# Fitting a minibinder to a MarR family regulator

An arginine stands out on the first helix of this target, a MarR family transcriptional regulator from Bacillaceae. It offers a charged tip and a long, partly greasy stem, right beside a patch of hydrophobic side chains. The binder is a 92-residue miniprotein that approaches with its first and third helices.

Target sequence: MDMEKLFQRIHTMIMSSAKSPKNMSISSVKVADIFGVSPGEIEKGLQELVDAGRVSKITMTESPNYATYQLPGVTTNKVQ

Starting binder: MSEKLIEELGYLLAKAIVNKDKKSVKKIIKKIKKKAKNDDDLYDFVVNHIFYLELYADKKNEDVEEKRDFFKEILSEFDEKILRIYLKILEQ

Predicted starting complex, target first:
């Protein structure tokens, strides 16, 4: 699976969000179903994007296969 | 209306469009119109739909425009409000 292309789609989806700060929830199960892979493979790829600092994960969910993402640097201004 | 249901309907719409299942498309539109509390729910539905439709196109190495045109044609006959939201988001 092409994780760079998936990143581009996630970036576009987050930028389309009307929320402030911009964020979107992503179902690893539905993404995996589309690509014919395991949800764990999608979750690993998403975590690699997080580790590389390309997206930020909001860890407020009880369901790891439906997590919320933001672009990096957006949440740093909310510490205050 | 729960954020999870909105996301589910957006995903199911993309799947129906990929399958050229006009009957399912119309049913999904009716359901979101019935369940949506406000225009923000419709907006979120469209954002989710666009995301999943793009993923389907990526999987097949296909241009998404044919699928988008299919949906626009149905919306133009069936629901002007959702069509306006769709066009607005695609222009962003």

Every structure and outcome here is computed, not measured, with each effect judged by comparing predicted interfaces. Each candidate is built on the template, the best design so far, and compared with it.

## Helix 1 and the middle of helix 3

What happens when helix 1 takes the mutations E8D and Y11F?

Result: The pair is predicted to be harmless, and the template stays. The shorter Asp8 keeps the salt bridge to the target's Lys30. Phe11 still lies against the target's Lys30 and Ile34 but lacks the hydroxyl that bonded to Asp33, so that hydrogen bond appears dispensable.

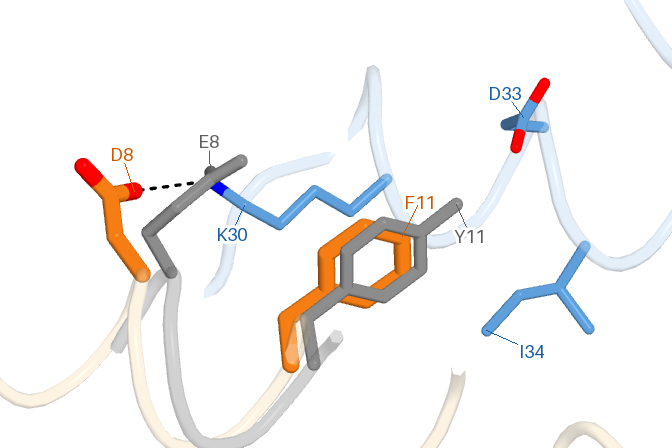
E8D and Y11F near Lys30, Asp33 and Ile34, with old side chains gray, new ones orange and target residues blue. Here and below, any dashes link polar atoms that lie close in one sampled model; some don't hold up in repeat predictions, and the text doesn't count them.

What if Y11F is paired with F51L, in helix 3?

Result: Computed binding goes down. Phe11 behaves as before. Phe51 reached the target's Arg9, Ile10, Met13 and Val31, whereas Leu51 loses Ile10 and Val31 and picks up Met24. Since Y11F was tolerated earlier, suspicion falls on the leucine, which may be too small for this pocket.

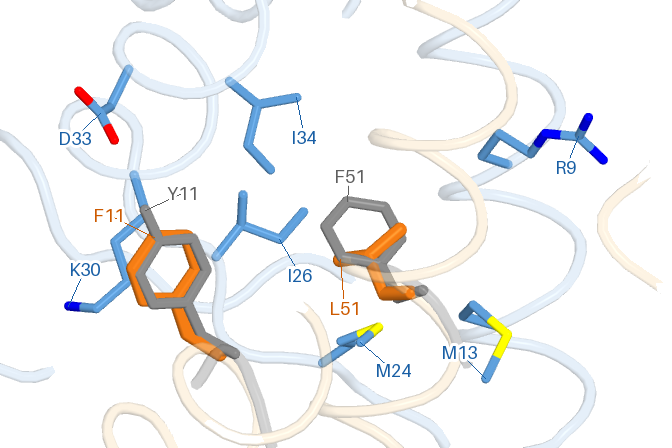
F51L and Y11F with the target's Arg9, Met13, Met24, Lys30, Asp33 and Ile34.

How does F51L fare alongside E3Q, near the start of helix 1?

Result: The predicted effect is negative. Glu3 had a salt bridge to the target's Lys19 and a hydrogen bond to Ser25; neutral Gln3 hydrogen-bonds to Lys19 and, through backbone, to Tyr66. Leu51 again lets go of Ile10 and Val31, which suggests a common cause.

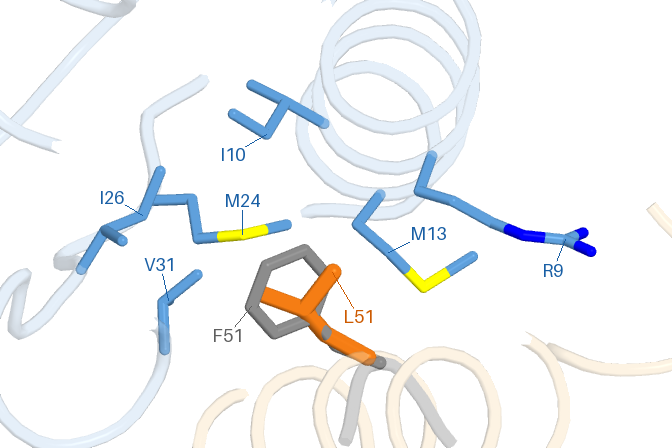
F51L among the target's Arg9, Ile10, Met13, Met24 and Val31.

## The loop from Ser16 to Ser27 and its neighbors

What does Y43Q do on its own, early in helix 3?

Result: Predicted affinity increases, and this candidate becomes the template. Like the tyrosine, Gln43 bonds to the backbone of the target's Ser16 and rests against Ala18. What changes is nearby: the binder's Asp40 meets Ala18, while Asp44 gains a hydrogen bond to the Ala18 backbone and a salt bridge to Lys19. The slimmer side chain may let the helix settle against the loop.

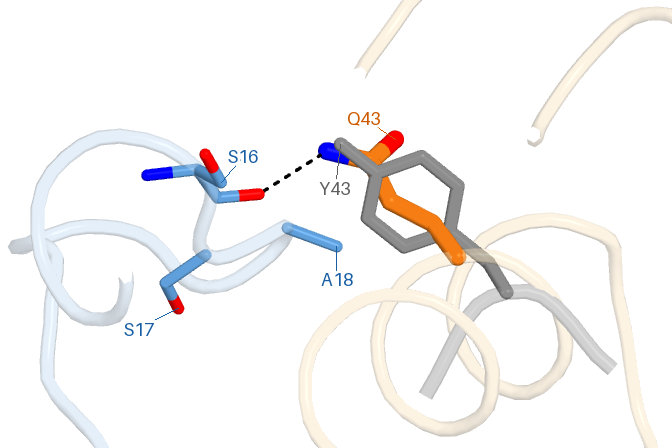
Y43Q beside the target's Ser16, Ser17 and Ala18.

What follows from combining E3F in helix 1 with V47K and E54Y in helix 3?

Result: Computed binding goes down sharply. Phe3 lies against the target's Ser25 and Tyr66 but gives up the Lys19 salt bridge, and Tyr54 touches Arg9 without the charge to pair with it. Lys47 keeps Met13 and Ser16, adding a bond to the latter's backbone, but loses Met24. The binder's Asp40 and Gln43 come off the loop. Lost charge pairs and crowding could both contribute.

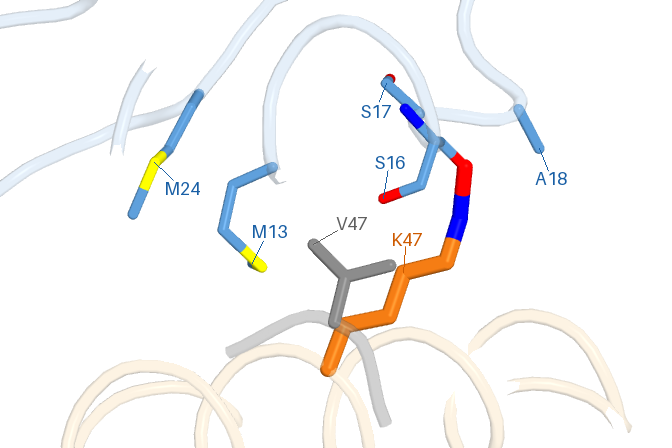
V47K with the target's Met13, Ser16, Ala18 and Met24.

How do E8S, V47A and Y52F work together across the two helices?

Result: The set is computed to be favorable, and all three mutations enter the template. Ser8 gives up the salt bridge to the target's Lys30. Ala47 keeps Ser16 but no longer reaches Met13 or Met24, and Phe52 retains the tyrosine's contacts with Lys30 and Ile34. The binder's Glu3 now nestles against Ser25, and Glu7 against Ser27, bonding to its backbone. Trimming may allow a closer fit, though no single mutation can take the credit.

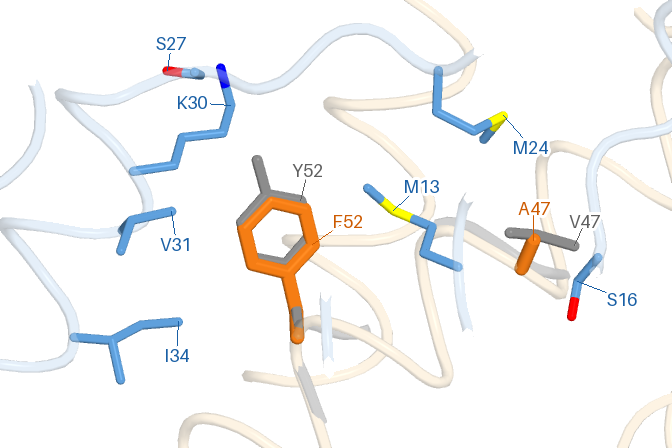
Y52F and V47A with the target's Met13, Ser16, Met24, Lys30 and Ile34.

## The hydrophobic patch from Leu6 to Ile34

What comes of F51H and F52D, side by side in helix 3?

Result: The predicted effect is strongly negative. In the template, Phe51 sits among the target's Leu6, Arg9, Ile10, Met13 and Val31, and Phe52 covers Lys30 and Ile34. The candidate cannot be placed reliably, so its contacts are unknown. Burying polar or charged groups against such a greasy surface is generally costly.

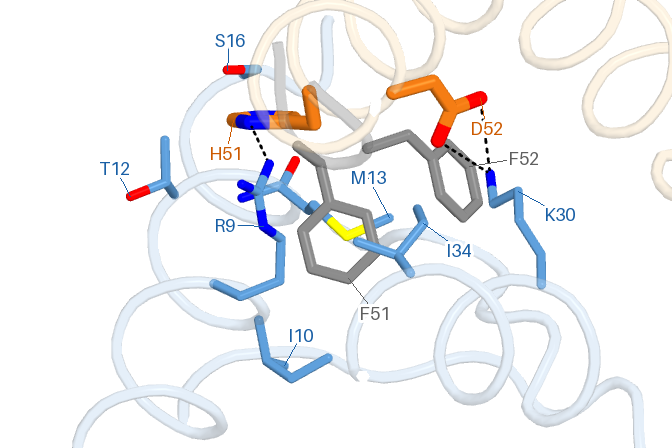
F51H and F52D with the target's Arg9, Ile10, Met13, Lys30 and Ile34.

And with F51W and F52V at the same positions?

Result: Predicted affinity decreases steeply. Trp51 keeps the phenylalanine's partners and adds the target's Ile26, but Val52 loses Lys30 and only grazes Ile34. The binder's Glu3 and Glu7 also slip from their seats against Ser25 and Ser27. Valine may be too short, tryptophan too bulky, or both.

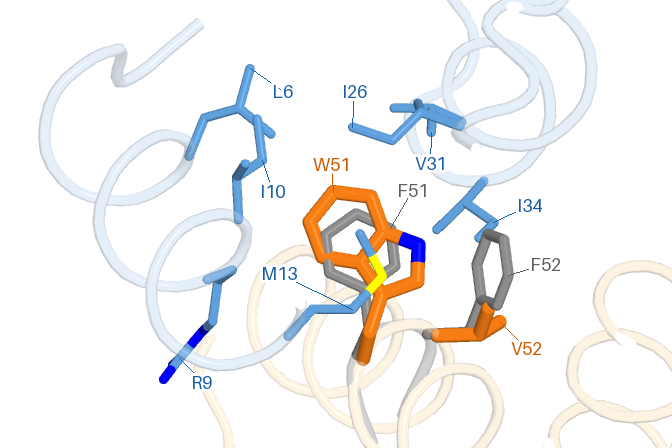
F51W and F52V with the target's Leu6, Ile10, Met13, Ile26, Val31 and Ile34.

What about Y56I, one turn farther along helix 3?

Result: The predicted effect is neutral, so Tyr56 stays. Isoleucine touches the target's Ile34 as tyrosine did, although the binder's Glu3 loses some contact with Ser25. A ring seems optional here.

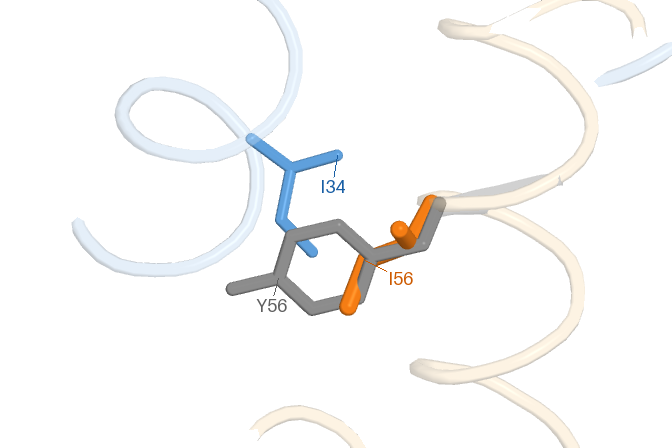
Y56I next to the target's Ile34.

## From Ala18 across to Ile34

How does the template respond to Q43R with F52L?

Result: The pair is predicted to be very harmful. Arg43 keeps its bond to the target's Ser16 backbone and its contact with Ala18, and leans on Ser16 too. Leu52 holds Ile34 but loses Lys30, while the binder's Phe51 leaves Leu6 and Glu7 loses its bond to Ser27. The missing ring is a plausible cause, but arginine's charge may also be unwelcome near the target's Lys19.

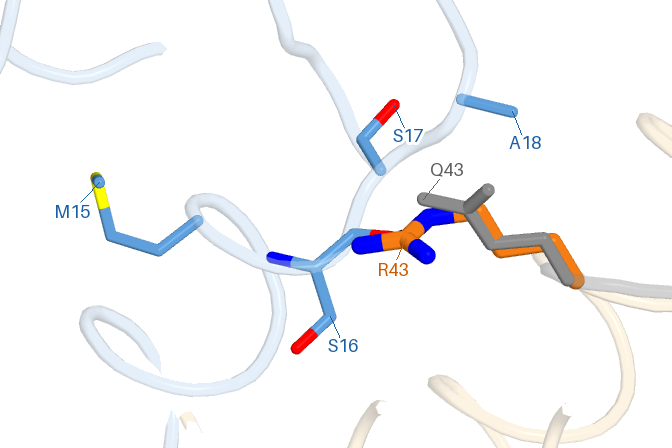
Q43R beside the target's Met15, Ser16, Ser17 and Ala18.

What do Q43F and A47W do, a helical turn apart?

Result: Computed binding goes down by a wide margin. Phe43 cannot make glutamine's hydrogen bond and finds no lasting partner. Trp47 adds the target's Met13 to its contact with Ser16, yet the binder's Asp40 and Asp44 lose their hold on Ala18. As with lysine at 47, a large side chain may be propping the helix away from the loop.

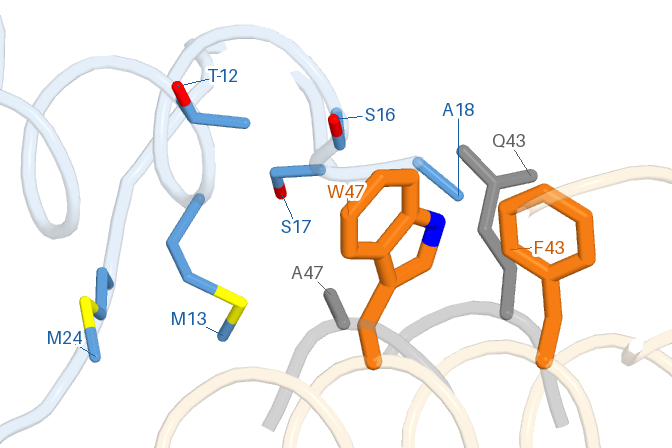
A47W and Q43F with the target's Met13, Ser16, Ala18 and Met24.

Where do Q43E and F52M lead?

Result: This candidate is computed to be unfavorable. Glu43 stays against the target's Ala18 but, lacking glutamine's amide, has no hydrogen to offer the Ser16 backbone. Met52 keeps Ile34 and loses Lys30, and the binder's Glu7 leaves Ser27. Either mutation could be responsible.

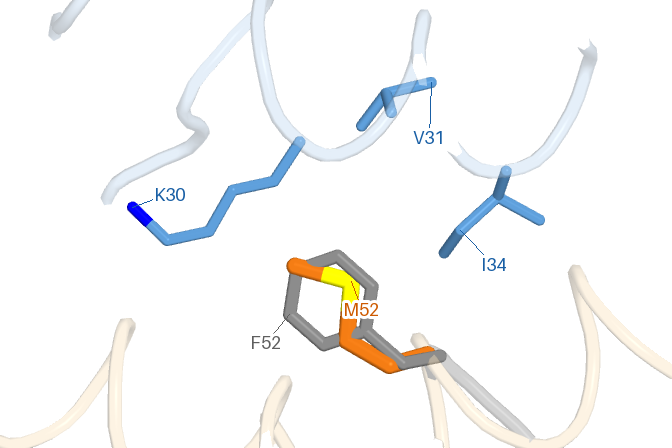
F52M with the target's Lys30, Val31 and Ile34.

## Met24, Ser25 and Tyr66

What is the effect of K4L in helix 1 with N48Y in helix 3?

Result: The predicted effect is positive, and both mutations join the template. Asn48 hardly reached the target's Met13, Met24 and Ser25; Tyr48 lies against them all and hydrogen-bonds to both the side chain and the backbone of Ser25. Leu4 keeps lysine's contact with the target's Tyr66 but not its backbone hydrogen bond. The binder's Glu3 shifts from Ser25 to Tyr66, and Glu7 leaves Lys30 to engage Ser25. Tyrosine filling a gap is the likeliest explanation, though it is never tested alone.

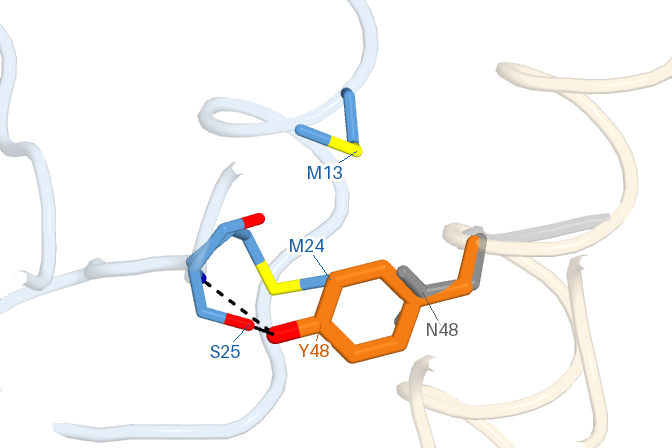
N48Y with the target's Met13, Met24 and Ser25.

## Around Arg9 and Phe35

What does K59G do, toward the end of helix 3?

Result: Predicted affinity is about unchanged, and Lys59 remains. The lysine lay along the target's Ile34 and Phe35, whereas glycine merely brushes Phe35. These peripheral contacts apparently contribute little.

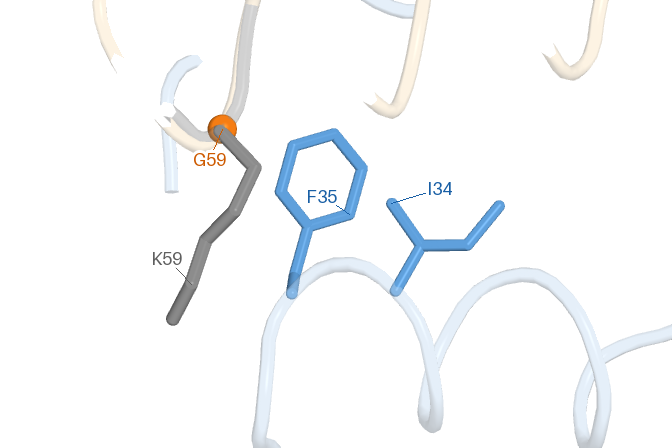
K59G near the target's Ile34 and Phe35.

How do F51L and F52L fare together?

Result: The pair is computed to be highly unfavorable. Leu51 keeps the target's Arg9, Ile10 and Met13 but loses Leu6 and Val31. Leu52 trades Lys30 and Ile34 for Val31, and helix 1 rearranges around Ser25. Both replacements are hydrophobic, so the patch seems to need the size and flat shape of rings as well.

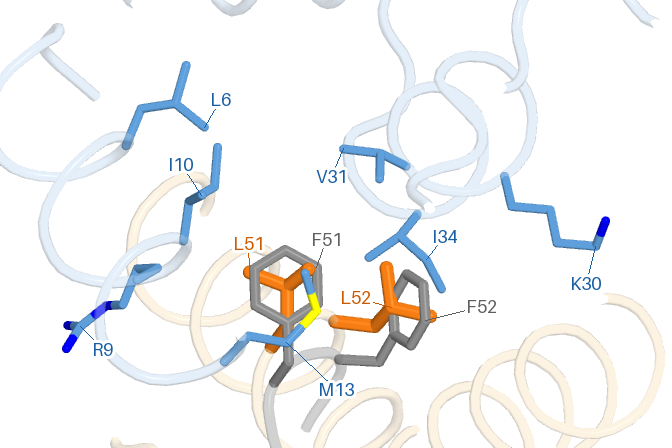
F51L and F52L with the target's Leu6, Arg9, Ile10, Met13, Lys30, Val31 and Ile34.

What happens with F52K and E54R in the middle of helix 3?

Result: Predicted affinity decreases drastically, and no trustworthy arrangement of the complex emerges. In the template, Phe52 covers the target's Lys30 and Ile34, and Glu54 pairs with Arg9. The mutations would put positive charges opposite Lys30 and Arg9, so repulsion is a reasonable guess.

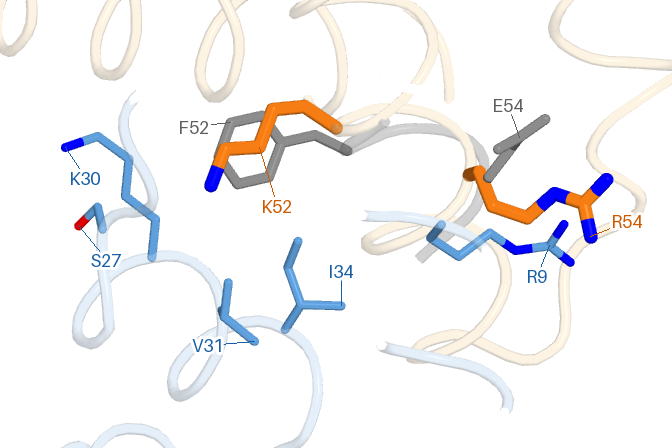
E54R and F52K, laid onto the earlier design's pose, with the target's Arg9, Lys30 and Ile34.

What about L55Q with D58E, farther down the same helix?

Result: Computed binding goes down, and the template stands. Leu55 fitted among the target's Leu6, Arg9, Val31, Ile34 and Phe35; polar Gln55 retains only Arg9 and Phe35. Glu58 keeps aspartate's salt bridge to Arg9 and turns its contact with Lys5 into another. An exposed charge pair probably cannot repay the lost hydrophobic burial.

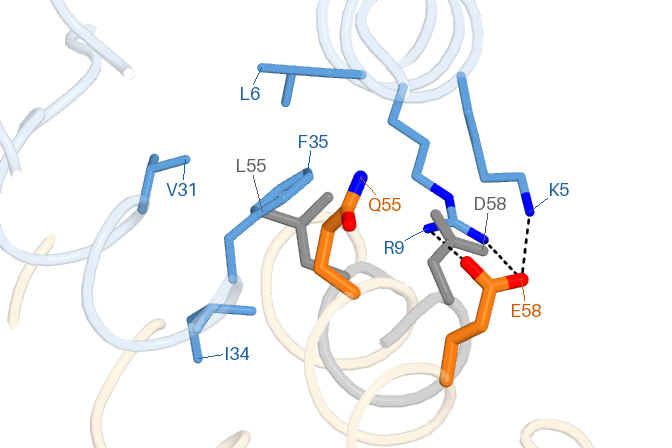
L55Q and D58E with the target's Lys5, Leu6, Arg9, Val31, Ile34 and Phe35.

## The whole interface

The best design is the template carrying K4L, E8S, Y43Q, V47A, N48Y and Y52F. Its interface is modelled with confidence, and its predicted binding is far better than that of the starting design.

Final binder: MSELLIESLGYLLAKAIVNKDKKSVKKIIKKIKKKAKNDDDLQDFVAYHIFFLELYADKKNEDVEEKRDFFKEILSEFDEKILRIYLKILEQ

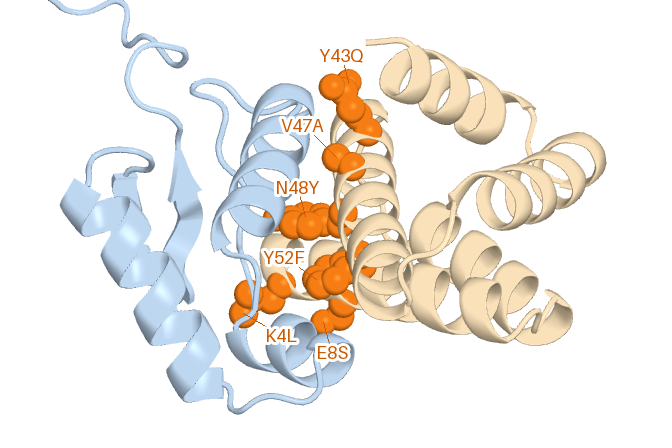
The final complex, with the target pale blue, the binder pale orange and side chains that differ from the start as orange spheres.

What, then, does this target want? The predictions favor a hydrophobic core on binder helix 3: phenylalanine at 51 against the target's Leu6, Ile10, Met13 and Val31, an aromatic ring at 52 over Lys30 and Ile34, and leucine at 55 reaching Phe35. Along the target's loop, they favor glutamine at 43 for the Ser16 backbone, a small residue at 47, and tyrosine at 48 to cover the methionines and bond to Ser25.

Around that core, the favored design keeps acidic side chains: Glu54 and Asp58 for the target's Arg9, Glu3 and Asp44 for Lys19, and Glu7 for Ser25 and Ser27. Binder positions 8, 56 and 59 and the hydroxyl of Tyr11 appear more forgiving.

The predictions argue against losing the rings at 51 and 52, putting polar groups in the core, adding bulk at 47, or facing Arg9 and Lys30 with positive charge. Most of these warnings come from combined mutations, so they are firmer as a pattern than for any one position.